Researcher: The target is a nucleotide diphospho-sugar-binding domain-containing protein from Priestia.

Target sequence: MYSFHRTVTFFFTNIVFNIFHTAAYSLEAFQEIQATVILSVGKHTDISQFKDIPSNFIIRNYVPQLEILEQADVFITHGGMNSTSEGLYFGVPPVVMPVVGDQLIVANRIEELGASLQLNRQELDATTLRNKTEQVLSNASFKEKSLEIGKSLRNSGGYKKAVEAILEFKKNAKIEDLI

Starting minibinder: SAKKLIEKLLFLTFLVLPLMQKTQRDGESGASLEVLKADMAAVKALQKAVDKVEKKVNKEPDGPDKDEAEREARWAKKALKDNAAFVKKLEAAA

Here is the predicted structure of the unmutated complex.
């Protein structure tokens, strides 16, 4: 007997985009799939406003994100560099939903690399969210590319060391230490 | 090997992306000339790093791994060239 159990996780930060509408679309999109859906909705979201939460959903203001990503099959994010890098570090392919212009930079490149699909605000509903997520889950190429990127990040000291090198750019020497 | 160079270029992509985000935000916020000069220094440092890896790619045997490394280097070079031009316009306006 096989039981396939997938984990879909959402990372919401302090965003101007309406979190309730995005969460509602995820509830509708994923309420009856064979997957655990973890929604991390940020400190400022009142979770009591979610009614009739399906049994496969876990909604929290905070989750231990790195531990969740280690077990996740796909993650859905707005394209912050930190969350995107963390997911890819563990080889988890993303669906990227950019909200602001600088997130689009990340969304476009990660999609061009073949690790993700993006889903913009104009396209977002339960059907498009489900379809994009299922495409990422069902096509091994997204996972394979995400694993390749993750290997690169691990072999170079991880995304945190990369961020430290960027903060030291005025000295120039630190980038050369990373390659 | 070309595979190892692809690995280095993927890592460099993950340095280029946050710099592109930062320079865009600095332009939108009207950052000081001091901040913009630091941004340009960062772009120049990454250009040097990409150029160094590209020189090694050029020495690799022809094949699909070399082709991929060349594509990754080409992206990074173009992204950094465009970013340098963008920061230079911001410096002139500051």
């Amino acid at each position: 007997m096989y039981s396939f159990h997938r984990t879909v996780t959402f990372f919401f930060t302090n965003i101007v985009f309406n979190i309730f509408h995005t969460a509602a679309y995820s509830l509708e999109a994923f309420q009856e799939i064979q997957a655990t859906v973890i929604l991390s909705v940020g400190k400022h979201t009142d979770i009591s406003q979610f009614k009739d939460i399906p049994s496969n959903f876990i909604i929290r203001n905070y989750v231990p994100q790195l531990e969740i990503l280690e077990q996740a099959d796909v993650f859905i994010t707005h394209g912050g560099m930190n969350s995107t890098s963390e997911g890819l570090y563990f080889g988890v392919p993303p669906v990227v939903m950019p909200v602001v212009g600088d997130q689009l930079i990340v969304a476009n490149r990660i999609e061009e690399l073949g690790a993700s699909l993006q889903l913009n605000r104009q396209e977002l509903d339960a059907t498009t969210l489900r379809n994009k997520t299922e495409q990422v889950l069902s096509n091994a190429s997204f996972k394979e590319k995400s694993l390749e990127i993750g290997k690169s990040l691990r072999n170079s000291g991880g995304y945190k060391k990369a961020v430290e090198a960027i903060l030291e750019f005025k000295k120039n020497a630190k980038i050369e230490d990373l390659i | 090997s070309a595979k190892k160079l692809i690995e280095k270029l993927l890592f460099l992509t993950f340095l280029v992306l946050p710099l592109m985000q930062k320079t865009q935000r600095d332009g939108e916020s009207g950052a000081s000339l001091e901040v913009l000069k630091a941004d340009m220094a960062a772009v120049k440092a990454l250009q040097k790093a990409v150029d160094k890896v590209e020189k090694k790619v050029n020495k690799e045997p022809d094949g699909p791994d070399k082709d991929e490394a060349e594509r990754e280097a080409r992206w990074a070079k173009k992204a950094l060239k465009d970013n340098a031009a963008f920061v230079k316009k911001l410096e002139a306006a500051a």

Modeller: Nothing here has been made or measured; all structures and binding effects are predictions.

Researcher: Take I6→N + R25→L. On the binder's first helix, I6 grazes the target's E148, and R25 forms a salt bridge with its D102. Does predicted binding improve, suffer or hold?

Modeller: It likely suffers, so the starting sequence remains the working design. N6 makes no lasting contact, and L25 only brushes D102. Losing the charge pair is a plausible cause, though both substitutions could contribute.

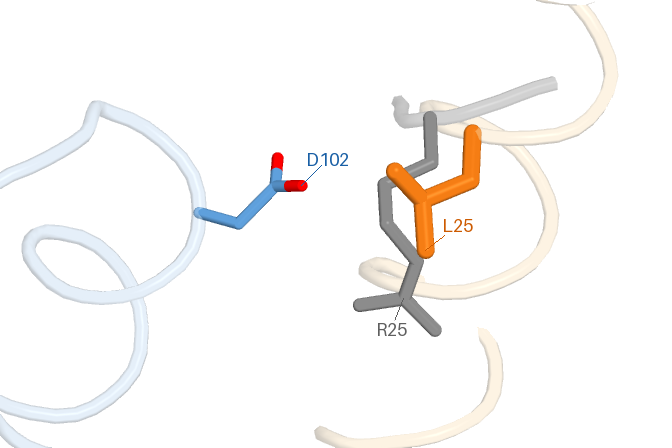
R25→L beside D102, with the old side chain gray, the new one orange and target residues blue. Dashes in these pictures mark polar contacts in a single prediction; a bond that most other predictions lack is treated as absent in the text.

Researcher: A41→Q + A45→L, on the second helix? A41 has no settled contact, and A45 just reaches the target's I175. Weaker or stronger?

Modeller: Stronger, by prediction, and this becomes the working design. Both new side chains rest against the target's F169, and L45 also meets I175. They probably cover a hydrophobic patch that the alanines leave open.

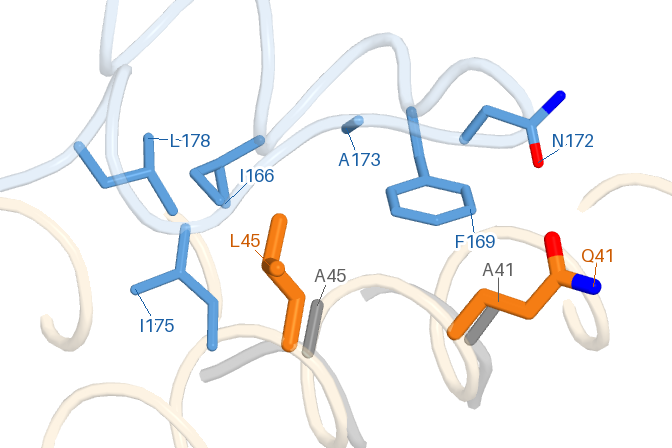
A41→Q + A45→L near the target's F169 and I175.

Researcher: Now L45→I + E68→V. L45 lies against that patch. E68, on the third helix, pairs with the target's K145 but sits near its like-charged E148. Gain, loss or wash?

Modeller: A predicted loss. I45 keeps the same partners, V68 engages nothing, and the binder's F14 loses hold of the target's Y159. The missing salt bridge or isoleucine's different branching could be responsible.

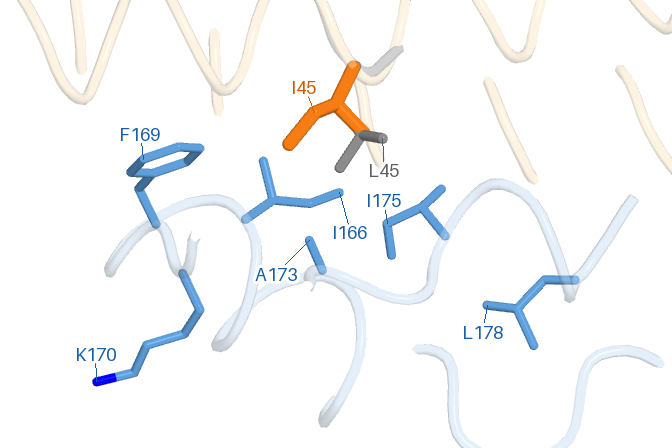
L45→I near the target's F169 and I175.

Researcher: Consider Q21→N + A38→Y + L46→F. Q21 hydrogen-bonds to the backbone of the target's D102 and touches V106; A38 skims the target's F169, and L46 contacts its I166. Your estimate?

Modeller: Binding is likely much impaired, and no reliable bound arrangement emerges. Asparagine may be too short for the hydrogen bond, or the added rings may crowd the second helix.

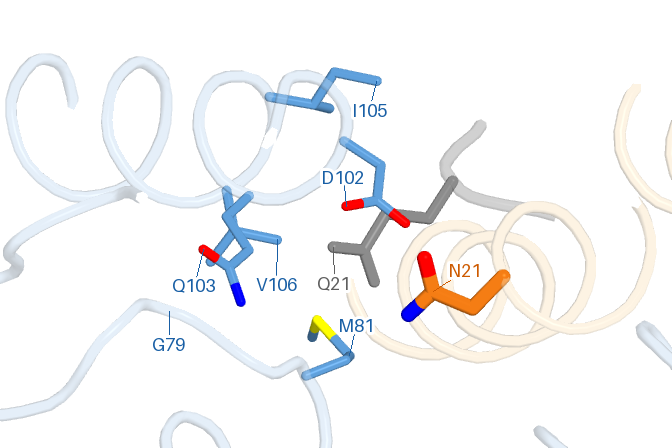
Q21→N near the target's D102 and V106, overlaid on the earlier pose.

Researcher: Is the binder weaker or stronger with L15→K + E72→D? L15 nestles against the target's Y159, A162 and V163, while E72 pairs with its R109.

Modeller: Far weaker in the prediction, with the placement uncertain. Lysine would bring charge into a nonpolar patch, and aspartate shortens the reach toward R109. Either could be costly.

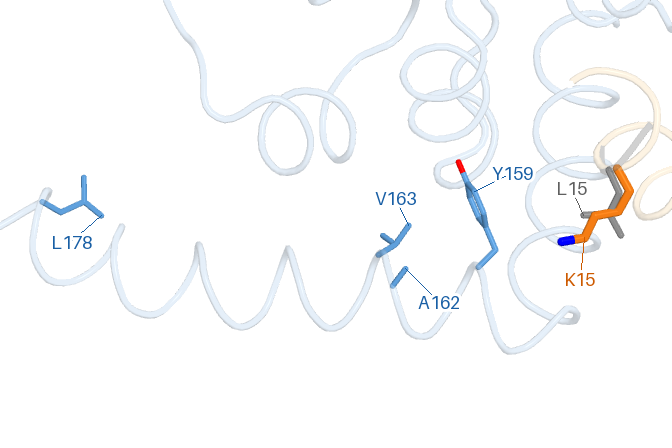
L15→K near the target's Y159, A162 and V163.

Researcher: A quick check on Q21→N + K22→D. Q21 has that backbone bond to the target's D102, and K22 leans on its L167.

Modeller: A large predicted loss. N21 still touches D102 but loses the hydrogen bond. D22 and the binder's D39 form salt bridges with the target's K170, while F11 and F14 leave the target's Y159. The new charge pairs apparently cannot repay the lost fit.

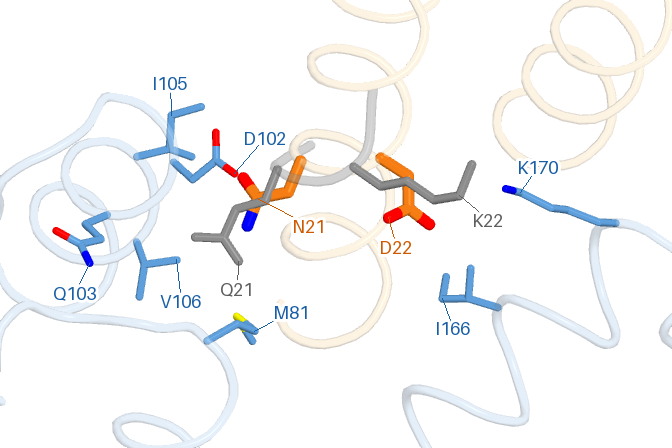
Q21→N + K22→D near the target's D102, V106 and K170.

Researcher: Estimate the effect of L17→Q + L45→F + E68→M + E72→R. L17 touches the target's M81 and R109, and L45 its F169 and I175. E68 and E72 pair with its K145 and R109, respectively.

Modeller: Likely a severe impairment, without a dependable pose. R72 would face another arginine, both salt bridges would go, and Q17 would make a hydrophobic contact polar. No single substitution can be blamed.

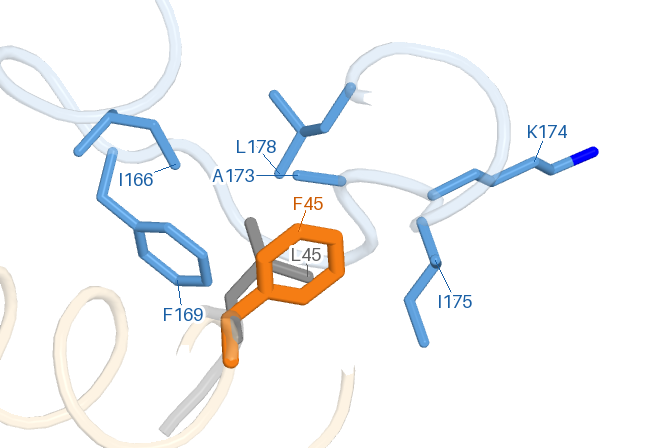
L45→F near the target's F169 and I175, overlaid on the earlier pose.

Researcher: Weaker or stronger with Q24→V + K37→E + E68→R? Q24 rests on the target's D102, K37 has no regular partner, and E68 sits between its K145 and E148.

Modeller: Predicted stronger, so all three enter the working design. V24 still touches D102, and E37 stays free. R68 now pairs with E148, with K145 as its like-charged neighbour. E148 may be the better partner, but that change isn't isolated.

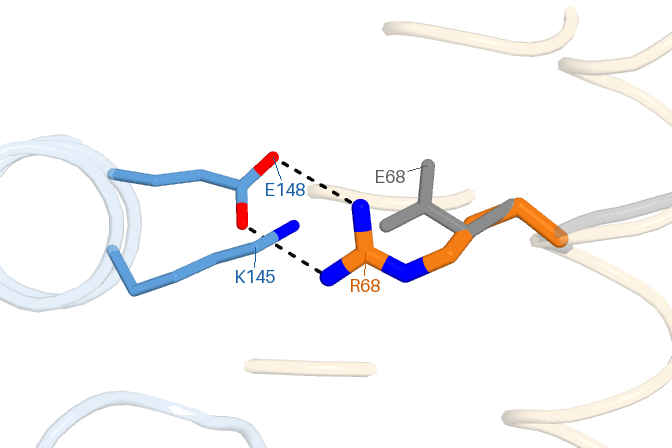
E68→R beside the target's K145 and E148.

Researcher: What about F14→Y + K48→E? F14 sits among the target's M81, L88, I110, I149, L153 and Y159; K48 hardly reaches its E176. Gain, loss or wash?

Modeller: A heavy predicted loss, with no convincing placement. That hydrophobic pocket may have no room or partner for tyrosine's hydroxyl, and E48 could also repel E176.

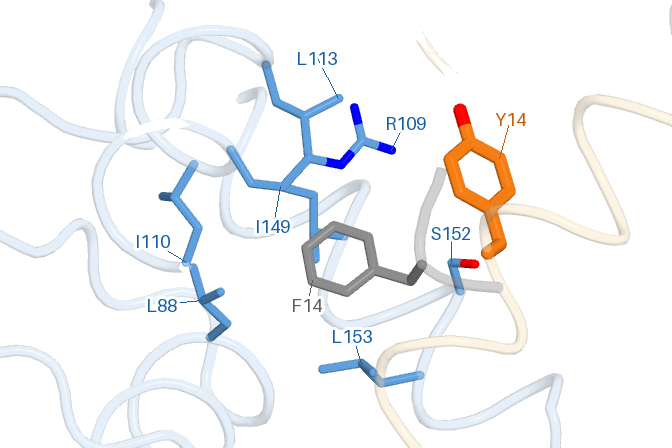
F14→Y among the target's L88, I110, I149 and L153.

Researcher: How does binding respond to A38→V + L45→R + E72→N + W75→M? A38 brushes the target's F169, L45 contacts its I175, and both E72 and W75 engage its R109.

Modeller: It likely falls sharply, and the model cannot settle on a pose. Arginine would put charge on the hydrophobic patch, while R109 would lose both its acidic and its aromatic partner. Any of these could matter.

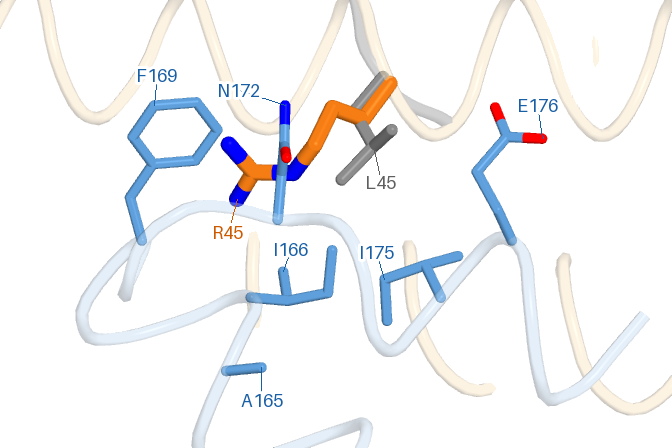
L45→R near the target's F169 and I175, overlaid on the earlier pose.

Researcher: Next, E7→M + K22→F + L46→F. E7 hydrogen-bonds with the target's S152 and N155, K22 touches its L167, and L46 its I166. Weaker or stronger?

Modeller: Much weaker, as modelled, and the binder's position is unresolved. Methionine cannot reproduce the side-chain bond to N155, and the phenylalanines may be too bulky.

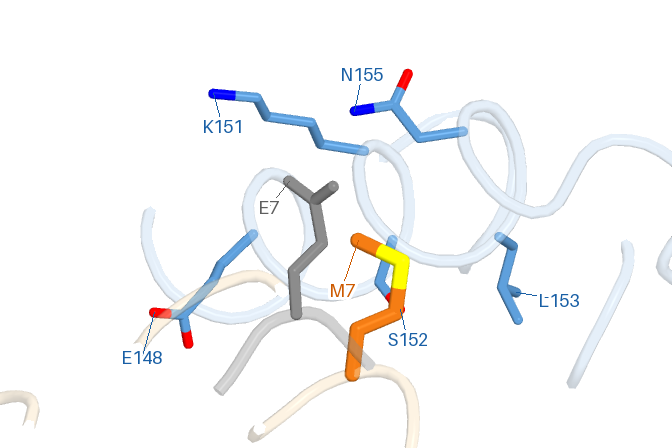
E7→M near the target's S152 and N155, overlaid on the earlier pose.

Researcher: Gain or loss for L17→F + Q21→W + V24→A? L17 meets the target's M81, I105 and R109. Q21 bonds to the backbone of its G79 and D102, and V24 touches D102.

Modeller: A large computed loss, with no trustworthy complex. Two large rings on neighbouring helical turns may overfill the site, and tryptophan is unlikely to reproduce glutamine's bonds.

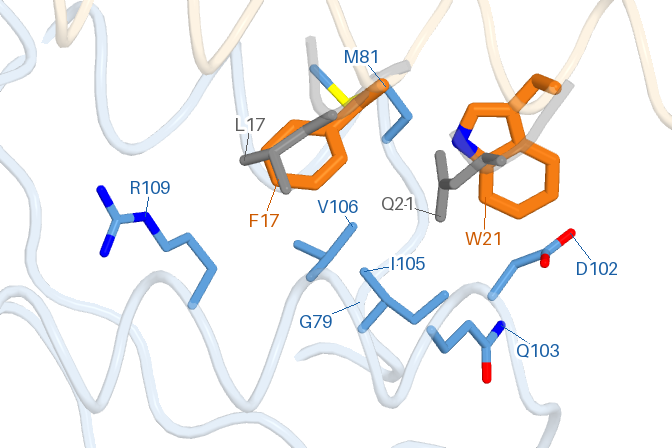
L17→F + Q21→W near the target's G79, M81, D102 and I105.

Researcher: Your estimate for F11→M + K22→E + W75→F? F11 lies against the target's S156, Y159, A162 and L178, K22 against its L167, and W75 against its R109.

Modeller: Binding is likely badly impaired; the docking is uncertain. Methionine and phenylalanine offer less flat surface than the residues they replace, which may loosen the fit, though the charge reversal at position 22 could also contribute.

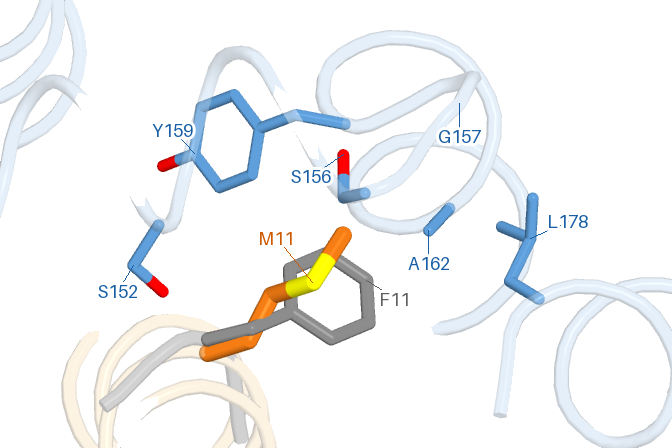
F11→M near the target's S156, Y159 and A162, overlaid on the earlier pose.

Researcher: G27→A + E28→D + F86→K + V87→I changes the first and third helices, at positions with no persistent target contact. Weaker or stronger?

Modeller: Stronger, in the prediction, and the working design takes all four. The new residues don't engage the target either, so contacts don't explain it. Alanine favors a helix more than glycine does, but a steadier fold is only a guess.

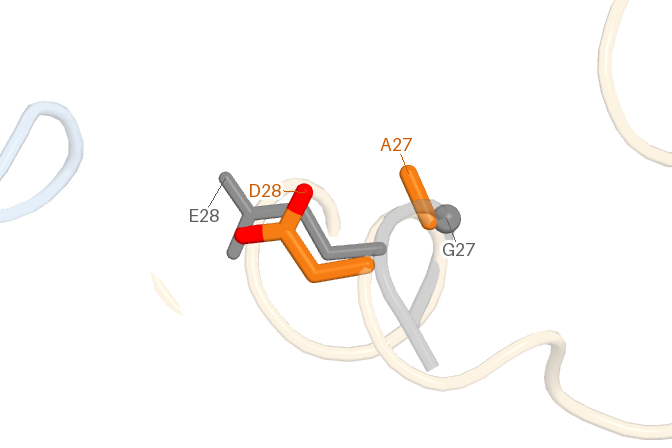
G27→A + E28→D, with no target residue near enough to draw.

Researcher: A quick check on F14→W + K52→Y. F14 fills the hydrophobic pocket and makes a backbone hydrogen bond with the target's Y159; K52 grazes its E176.

Modeller: A large predicted loss. W14 stays in the pocket, adding the target's T84 and a hydrogen bond to S85, and Y52 reaches its I175 and I179. But the binder's E7 loses the target's N155. The larger ring may shift the helix; as with tyrosine, though, a second substitution clouds the cause.

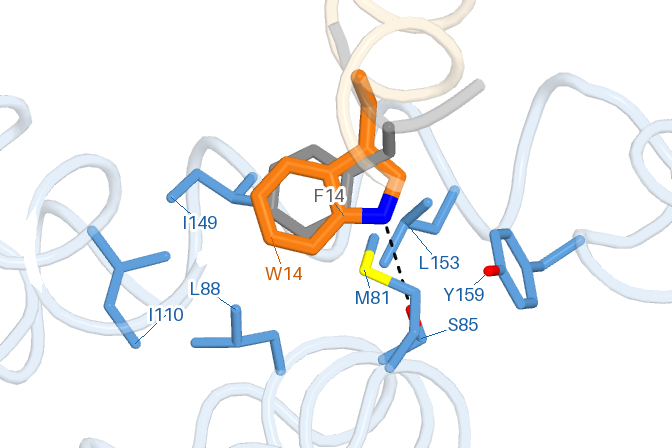
F14→W among the target's M81, S85, L88 and Y159.

Researcher: V24→Q + R68→E restores two starting residues. V24 touches the target's D102, and R68 pairs with its E148. Does binding improve, suffer or hold?

Modeller: It likely suffers. Q24 keeps the D102 contact, E68 returns to K145, and the binder's Q21 loses its bond to the target's G79. Since E37 stays, this supports V24 and R68 as a pair, without separating them.

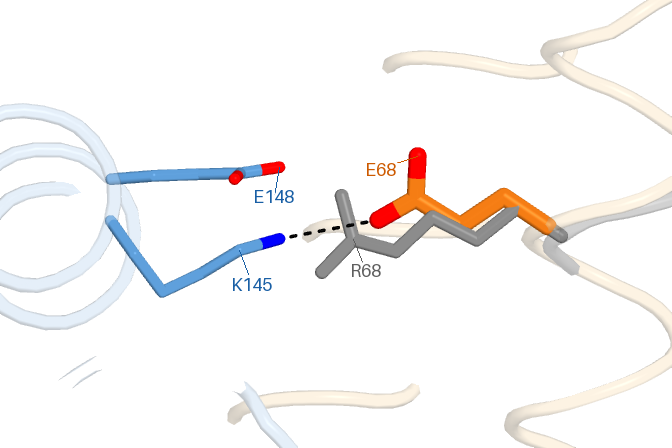
R68→E beside the target's K145 and E148.

Researcher: Weaker or stronger with K8→M + Q21→R? K8 touches the target's I179, and Q21 bonds to the backbone of its G79 and D102.

Modeller: Far weaker, by prediction. M8 keeps I179. R21 retains the D102 bond and adds a salt bridge there, but loses the G79 bond, while the binder's F11 and F14 part from the target's Y159. Glutamine's particular length and bonding may be what seats this helix.

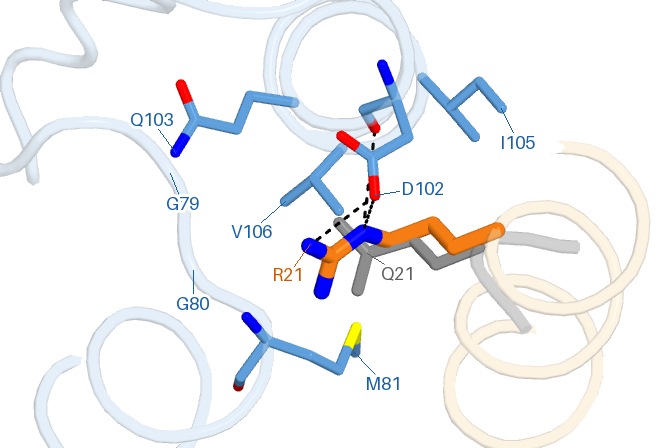
Q21→R near the target's G79, M81 and D102.

Researcher: And T13→N + E72→M? T13 only skims the target's R109, with which E72 forms a salt bridge. Gain, loss or wash?

Modeller: A steep predicted loss, with no credible pose. Every variant replacing E72 fares badly, suggesting that its charge and reach both matter, although it never changes alone.

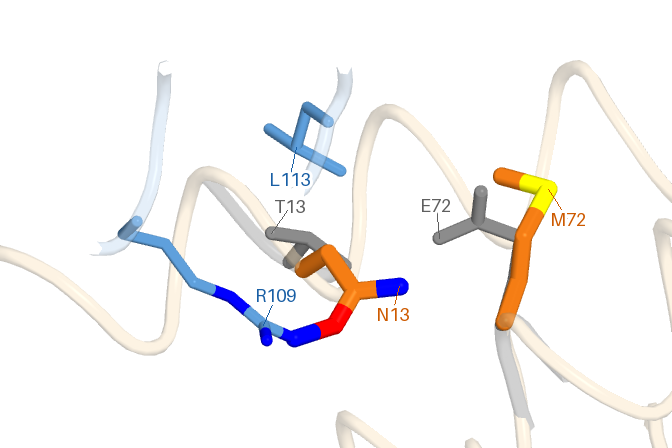
T13→N + E72→M near the target's R109 and L113.

Researcher: Which design comes out best overall?

Modeller: The one carrying Q24→V + G27→A + E28→D + K37→E + A41→Q + A45→L + E68→R + F86→K + V87→I. It is predicted to bind far better than the start, with a confidently modelled interface.

Final sequence: SAKKLIEKLLFLTFLVLPLMQKTVRDADSGASLEVLEADMQAVKLLQKAVDKVEKKVNKEPDGPDKDRAEREARWAKKALKDNAAKIKKLEAAA

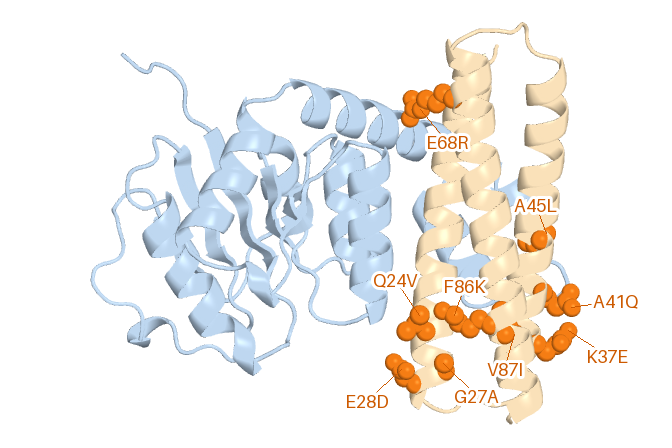
The final complex, with the target pale blue, the binder pale orange and side chains that differ from the start as orange spheres.

Researcher: What does this target want from a binder?

Modeller: The predictions favor a closely fitted hydrophobic face on the first helix: F14 in the pocket around the target's L88, I110 and L153, F11 and L15 by its Y159 and A162, and L17 by its M81. On the second helix, they favor Q41 and L45 over alanines at the target's F169 and I175 patch, with L46 against its I166.

Around that core, they favor polar side chains of the right reach: E7 for the target's N155, Q21 for its G79 and D102 backbone, R25 for its D102, and E72 with W75 for its R109. R68, facing the target's E148, is preferred together with V24.

Because substitutions come in groups, each positional preference is an inference. Still, the predictions argue against putting charge on the hydrophobic patches, enlarging snugly fitted side chains, and replacing Q21 or E72. An extra salt bridge or hydrogen bond seems to be worth little if it unseats the first helix.